Side-chain changes in a minibinder designed against a PTS fructose IIA subunit

The target is the PTS fructose IIA subunit from Enterococcus.

Target sequence: MTKVLCMSHGPLARGMVETAQFIIGKNQYLEYLCAYIDGNDDLEKTISEYVTANGVEPLIVVTDIFGGSINNEWMKYISTISSIHLIAGMNLSLVIELVVKLDSQQELTQLIQEAIKTSAQGLIYCNQLTYEEENEEF

Starting binder sequence: SEERAERRAFLRRVLVRVQAKLDAVEDELRAERRAGSRSRAGRLTRISLRRLAKFYRRIIELAREALAS

This is the structural model for those sequences.
């Protein structure tokens, strides 16, 4: 069973997962880990234990920030464990699309690339929206 | 399998839940279009509602595609 794990410095991942579940409902496919809460900062142990518990099942990991310590730790796994897919940059629509697409017949790489592309379109500097966009697509 | 059946049950709940959210957005959009405000705020509101509706429609589409497979 393929899972989506959100992992962040502090409580961001919990908020992301709870908000996604508010929209699509509670489910067993979407999980979170919040690092550096209550002094817990052993990233290597936390991640290693999660990977071991997940076994050989495909895993999509979404981290808070590229270049951050959490993402850097996960980078160690993706070159040696081909069933682990890593995305840096946590976005609500990305997380929702990943969870809903999991049982499609689509390959995980294509699934991930499409979800990233679609979700990035939701990052909008609204002050620069124009009236042409009101009529676009309709 | 039991895993497949559980995932299909989840996807059906997604369809019901997100369709309700889409219906509410479309109702609000129809009301905003009928009001026809030409202010920047009114136009931005209609743009925002259209984008939110598009997002919900995409989630529904993805869930239906997954159920069809």
């Amino acid at each position: 069973m393929t899972k989506v794990l959100c992992m962040s410095h502090g409580p961001l991942a919990r908020g992301m997962v709870e908000t996604a579940q508010f929209i699509i409902g509670k489910n067993q496919y979407l999980e979170y880990l919040c690092a550096y809460i209550d002094g817990n900062d052993d990233l290597e142990k936390t991640i290693s234990e999660y990977v071991t518990a997940n076994g050989v099942e495909p895993l999509i990991v979404v981290t808070d920030i590229f270049g951050g310590s959490i993402n850097n730790e996960w980078m160690k796994y993706i070159s040696t464990i081909s069933s682990i897919h890593l995305i840096a940059g946590m976005n609500l629509s990305l997380v929702i699309e990943l969870v809903v697409k999991l049982d499609s017949q689509q390959e995980l790489t294509q699934l991930i690339q499409e979800a990233i592309k679609t979700s990035a379109q939701g990052l909008i500097y609204c002050n620069q929206l124009t009236y042409e966009e009101e009529n676009e697509e309709f | 399998s039991e895993e497949r059946a559980e995932r299909r049950a989840f996807l059906r709940r997604v369809l019901v839940r997100v369709q309700a959210k889409l219906d509410a957005v479309e109702d609000e959009l129809r009301a905003e279009r009928r009001a026809g405000s030409r202010s920047r705020a009114g136009r931005l509101t209609r743009i925002s509602l259209r984008r939110l509706a598009k997002f919900y429609r995409r989630i529904i589409e993805l869930a239906r595609e997954a159920l069809a497979s």

All structures and effects described here come from computational prediction, and none has been confirmed by experiment.

The mutant E3Q/L11A is predicted to be damaging relative to the starting design, which serves as the first baseline. In the binder's first helix, Q3 rests against target M1, which E3 only grazes, while A11 gives up the faint contact of L11 with target V100. Losing hydrophobic bulk may be the cost, but the two changes cannot be separated.

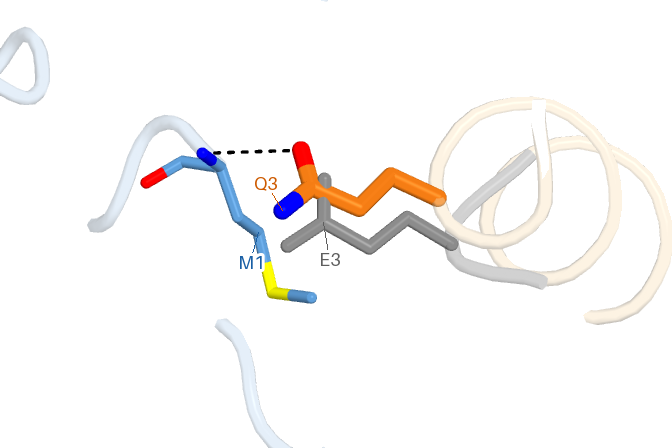
Close-up of E3Q near target M1, with the old side chain in gray, the new one in orange and the target in blue. These views use one predicted model apiece and draw its polar contacts as dashes; some don't hold up in repeat predictions, and the text doesn't count them.

E3D alone is predicted to be tolerated, with no clear gain, and the baseline stays. E3 brushes target M1 and Y29, and the shorter D3 brushes only Y29, so the length of this peripheral acid seems to matter little.

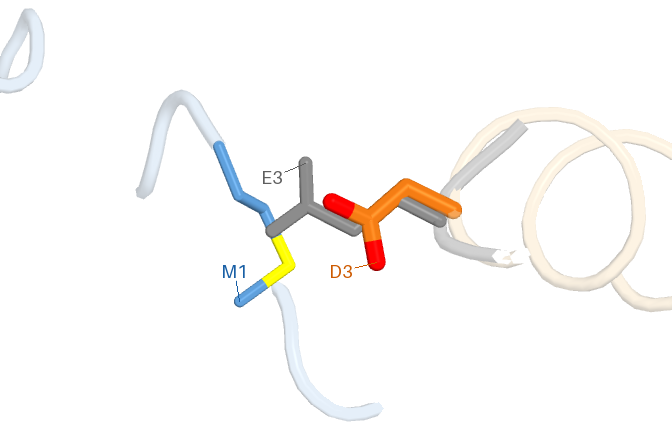
Close-up of E3D near target M1.

For L11F/R57K, the prediction is a damaging effect. F11 makes fuller contact with target V100 than leucine does, and position 57, in the second helix, stays clear of the target with either side chain. However, binder R7 loses its packing against target Y29 and L102, and binder R50 its packing against target E134. The larger ring may disturb nearby contacts more than it adds.

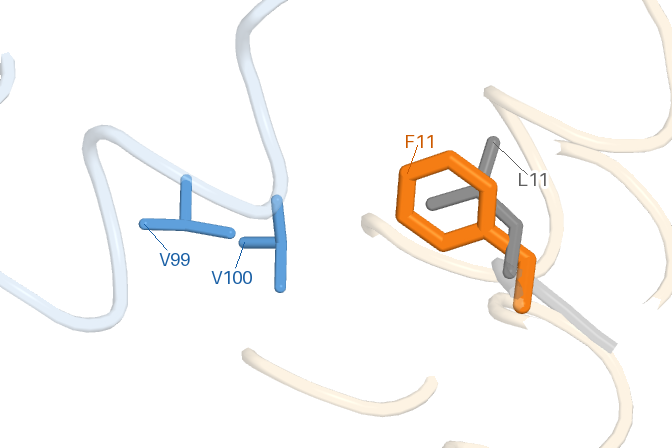
Close-up of L11F with target V99 and V100.

R43Y is predicted to be advantageous and becomes the baseline. In the second helix, R43 lies against target Y131 and E134, whereas Y43 lies against T130 and Y131. Packing on target E134 also passes from binder R50 to R46. A flat, less flexible ring plausibly suits this stretch of the target better than a long, charged chain.

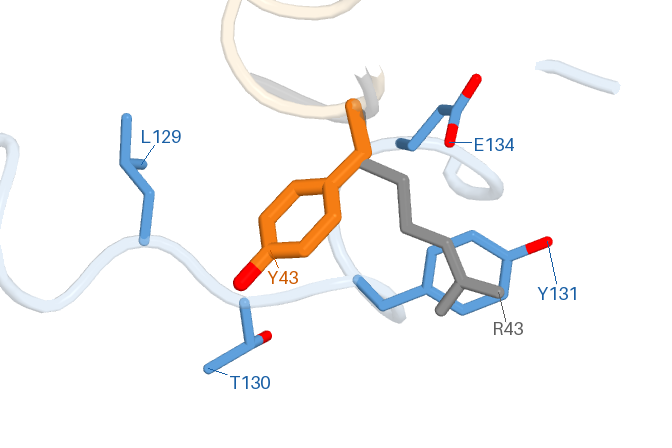
Close-up of R43Y with target L129, T130, Y131 and E134.

The pair R46L/R51K is predicted to be damaging. R46 packs against target E134 and forms a salt bridge with it, while L46 has no lasting contact. K51 exchanges a light touch on target I124 for a salt bridge with target E137. That apparently does not compensate, and binder R40, Y43 and L44 also lose contacts with target N127, T130 and L129, respectively.

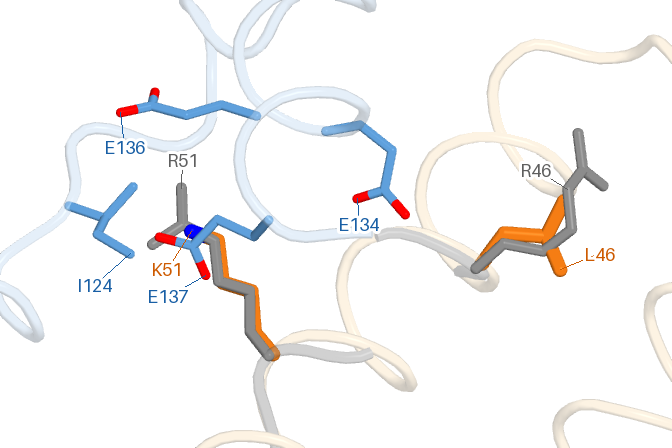
Close-up of R46L/R51K with target I124, E134, E136 and E137.

With K21F/L62M, the predicted effect is advantageous, and both changes join the baseline. K21 in the first helix meets only target I23, while F21 covers both F22 and I23, and binder V18 now reaches I23 too. M62 keeps the contacts of leucine with target E97 and K101, although binder R17, F55 and R58 each lose some packing. An aromatic ring on a hydrophobic patch is an attractive explanation, but neither change is tested alone.

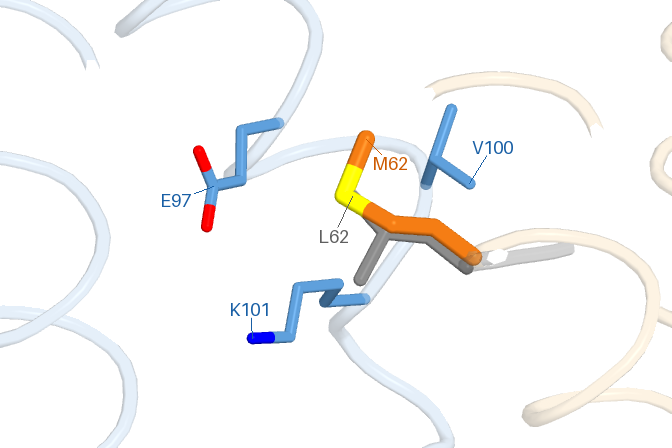
Close-up of L62M with target E97, V100 and K101.

Y43L/R50Y is predicted to be tolerated but brings no benefit, so it is not kept. L43 retains target Y131 and loses T130. Y50 trades the hydrogen bonds of arginine to the backbone of target E133 and E134 for packing against F138. Binder R33 and R46 gain contacts at the target's C-terminus while others fall away, which suggests that this tail can be held in more than one way.

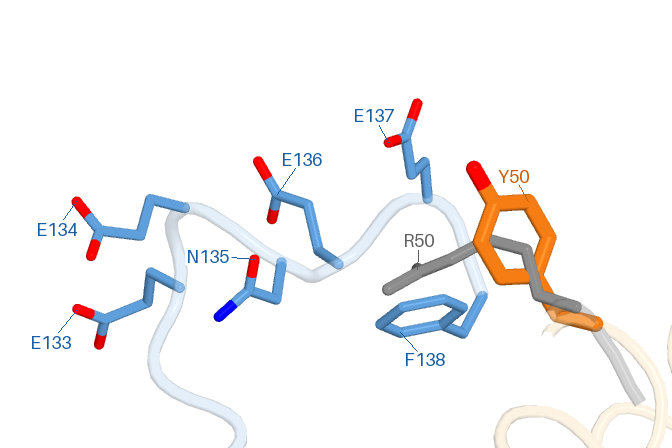
Close-up of R50Y with target residues E133 to F138.

S69Q, at the binder's C-terminus, is predicted to be neutral, leaving the baseline as it is. Serine and glutamine both rest against target Q105, and the longer side chain finds no additional partner.

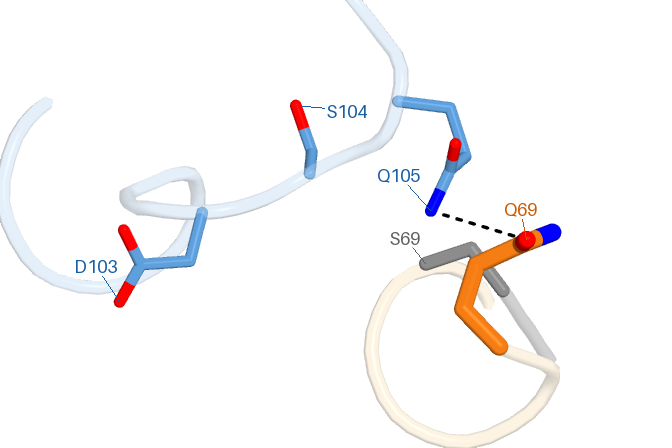
Close-up of S69Q with target D103, S104 and Q105.

Combining R7H with R51S is predicted to be damaging. R7 packs against target Y29 and L102 and hydrogen bonds to the backbone of V99 and V100. H7 keeps that packing and adds target D103 and a backbone hydrogen bond to Y29, but drops the bond to V100. Position 51 remains marginal as serine, and binder R40 loses its bond to target N127. These mixed shifts do not single out a cause.

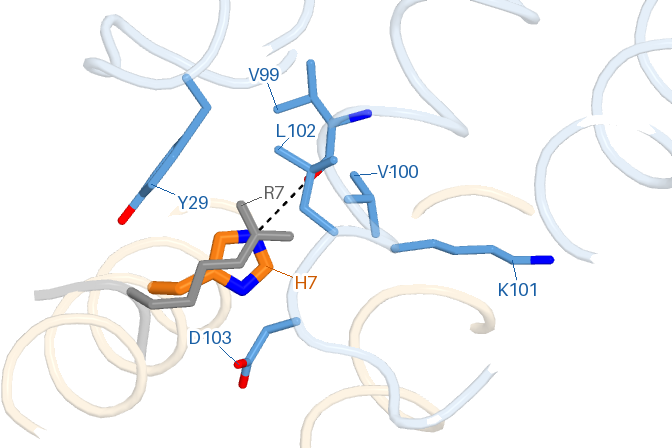
Close-up of R7H with target Y29 and residues V99 to D103.

F10I/K54E is predicted to be strongly damaging. F10, in the first helix, sits among target I24, N27, Y29 and V99, whereas I10 reaches only N27 and Y29, and binder R7 loses its bonds to target V99 and V100. The branched side chain probably underfills the site. E54 may also contribute, since it reverses the charge of a lysine that grazes acidic target E137.

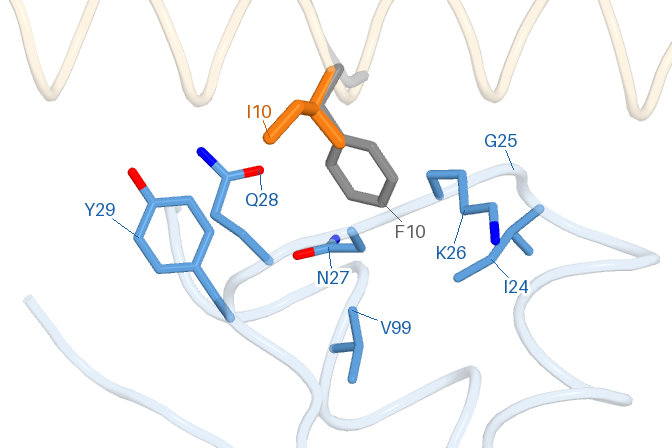
Close-up of F10I with target residues I24 to Y29 and V99.

A damaging effect is predicted for V14A/R33E. A14 still touches target I24, though with less hydrophobic surface than valine offers, and neither residue at position 33 has a persistent contact. Binder R46, I47 and R50 lose contacts with target E133 and E134, possibly because the added negative charge disfavors the acidic tail.

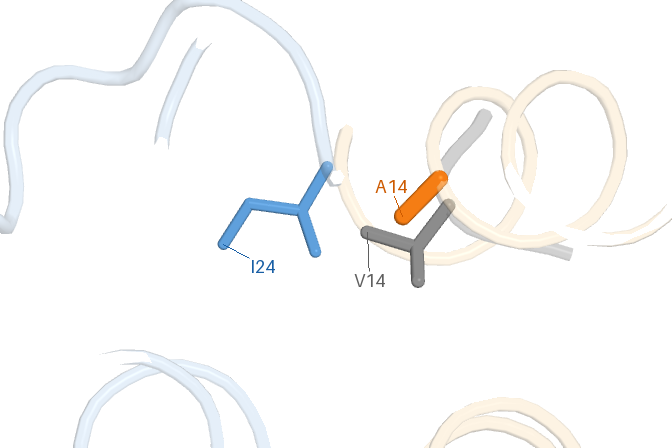
Close-up of V14A with target I24.

The mutant R40Q/I59L is predicted to be damaging. R40, in the second helix, hydrogen bonds to the backbone of target N127 and L129, and the shorter Q40 keeps neither bond. L59 packs against target I96 as isoleucine does, with nearby contacts both gained and lost. The missing bonds are the more evident explanation, although the altered shape at 59 may matter too.

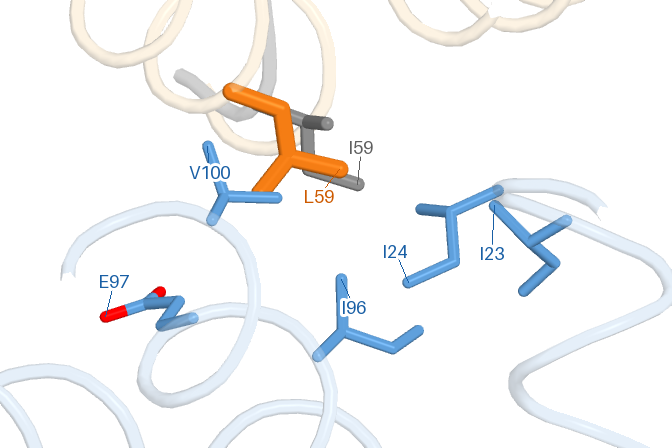
Close-up of I59L with target I23, I24, I96, E97 and V100.

For F10L/R17W, the predicted damage is severe, and the binder can no longer be placed on the target with confidence. The mutant removes both the ring at 10 and the arginine that packs against target I24 and hydrogen bonds to the backbone of F22 and I23. Tryptophan is unlikely to reproduce those bonds, but the new contacts cannot be assessed.

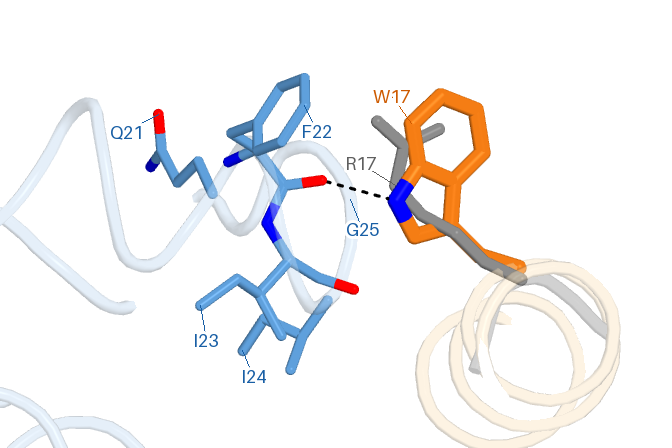
Close-up of R17W with target residues Q21 to G25.

F10M/I47L is predicted to be highly damaging. M10 retains only target Y29 from the site that phenylalanine fills, and binder R7 again loses its bonds to target V99 and V100. L47 keeps target L129 but loses E133 and E134. Every replacement of F10 accompanies a large predicted loss, which points to a need for the ring, although each comes with a second change.

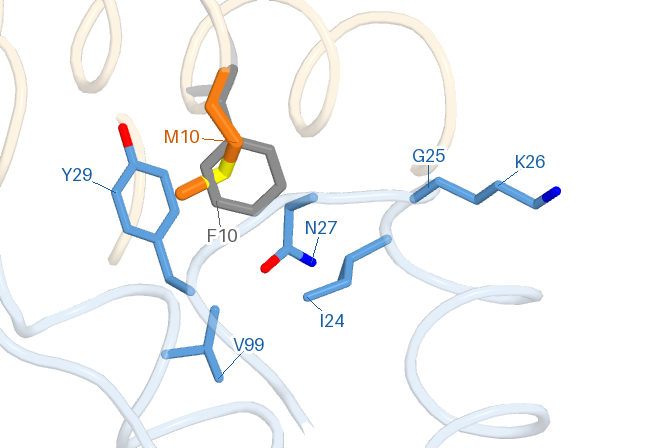
Close-up of F10M with target I24, G25, K26, N27, Y29 and V99.

F21A/I59D is predicted to be severely damaging and yields no reliable binding arrangement. Alanine removes the ring that covers target F22 and I23, while aspartate puts a charge where isoleucine meets target I96. Stripping one hydrophobic contact and burying an acid at another could each be costly.

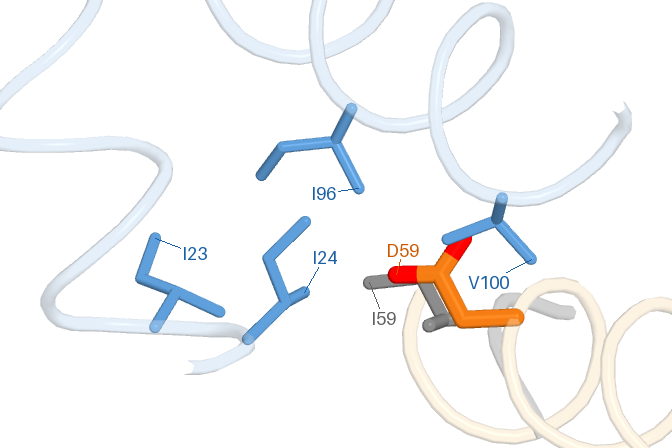
Close-up of I59D with target I23, I24, I96 and V100.

The prediction for R7F/A66V is advantageous, and both changes enter the baseline. F7 gives up the hydrogen bonds of arginine to target V99 and V100, but packs against M1, V100 and D103 as well as Y29 and L102, and its backbone hydrogen bonds to Y29. V66 rests on target D103, whereas alanine only skims V100. Binder R4 gains a salt bridge with target D103, and binder E3 a bond to the backbone of M1. Broader packing seems to outweigh the lost bonds, though the share of each change is unknown.

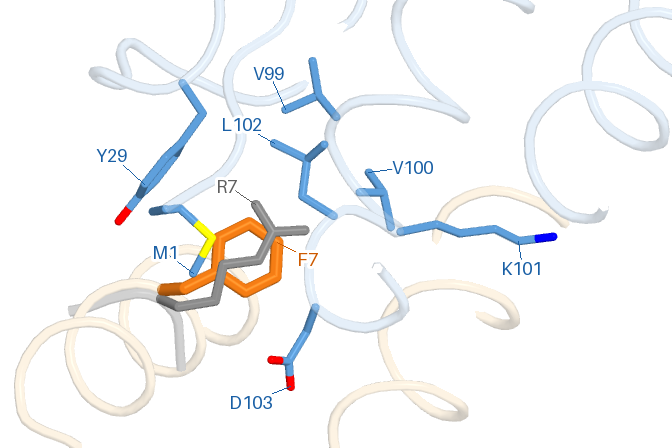
Close-up of R7F with target M1, Y29 and residues V99 to D103.

R46N is predicted to be damaging and is not adopted. The short, neutral N46 loses both the packing and the salt bridge with target E134. As in the mutant containing R46L, binder R40 and L44 also let go of target N127 and L129, suggesting that R46 helps hold this whole segment.

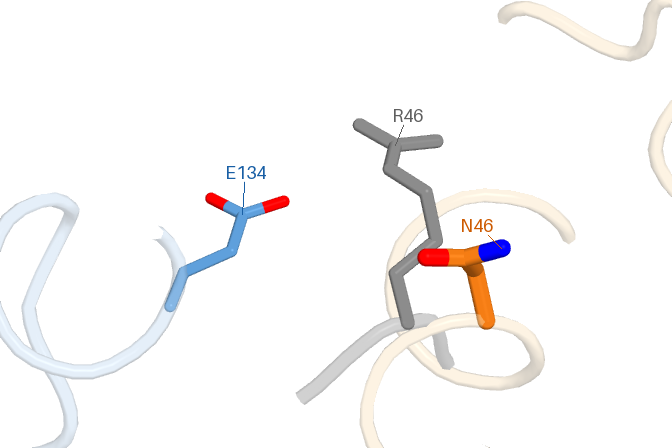
Close-up of R46N with target E134.

The best design carries R7F/K21F/R43Y/L62M/A66V. It is predicted to be far better than the starting design, with a confidently modelled interface.

Final binder sequence: SEERAEFRAFLRRVLVRVQAFLDAVEDELRAERRAGSRSRAGYLTRISLRRLAKFYRRIIEMAREVLAS

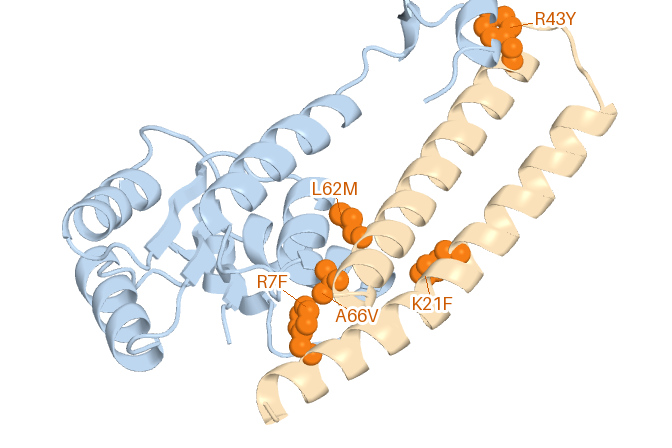
The final complex, with the target in pale blue, the binder in pale orange and side chains that differ from the start as orange spheres.

For this target, the predictions favor an aromatic face on the binder's first helix: F10 among target I24, N27, Y29 and V99, F7 by Y29 and L102, and F21 over F22 and I23. Between them, the favored designs keep binder L11 and V14 as medium-sized hydrophobic residues and R17 as a hydrogen bond donor to the target backbone. On the second helix, they place Y43 on target T130 and Y131, I47 by L129, I59 on I96, M62 by E97 and K101, and V66 on D103. Long, basic side chains are favored at binder 46, for target E134, and at binder 40, for the backbone of target N127 and L129.

The predictions argue against aliphatic residues at binder 10, neutral replacements at 46, a charge at 59, alanine at 21 and new acids near the target's acidic tail. Apart from those for 43 and 46, these preferences rest on paired changes and are less certain individually. Small polar substitutions such as E3D and S69Q at the binder's ends make little predicted difference.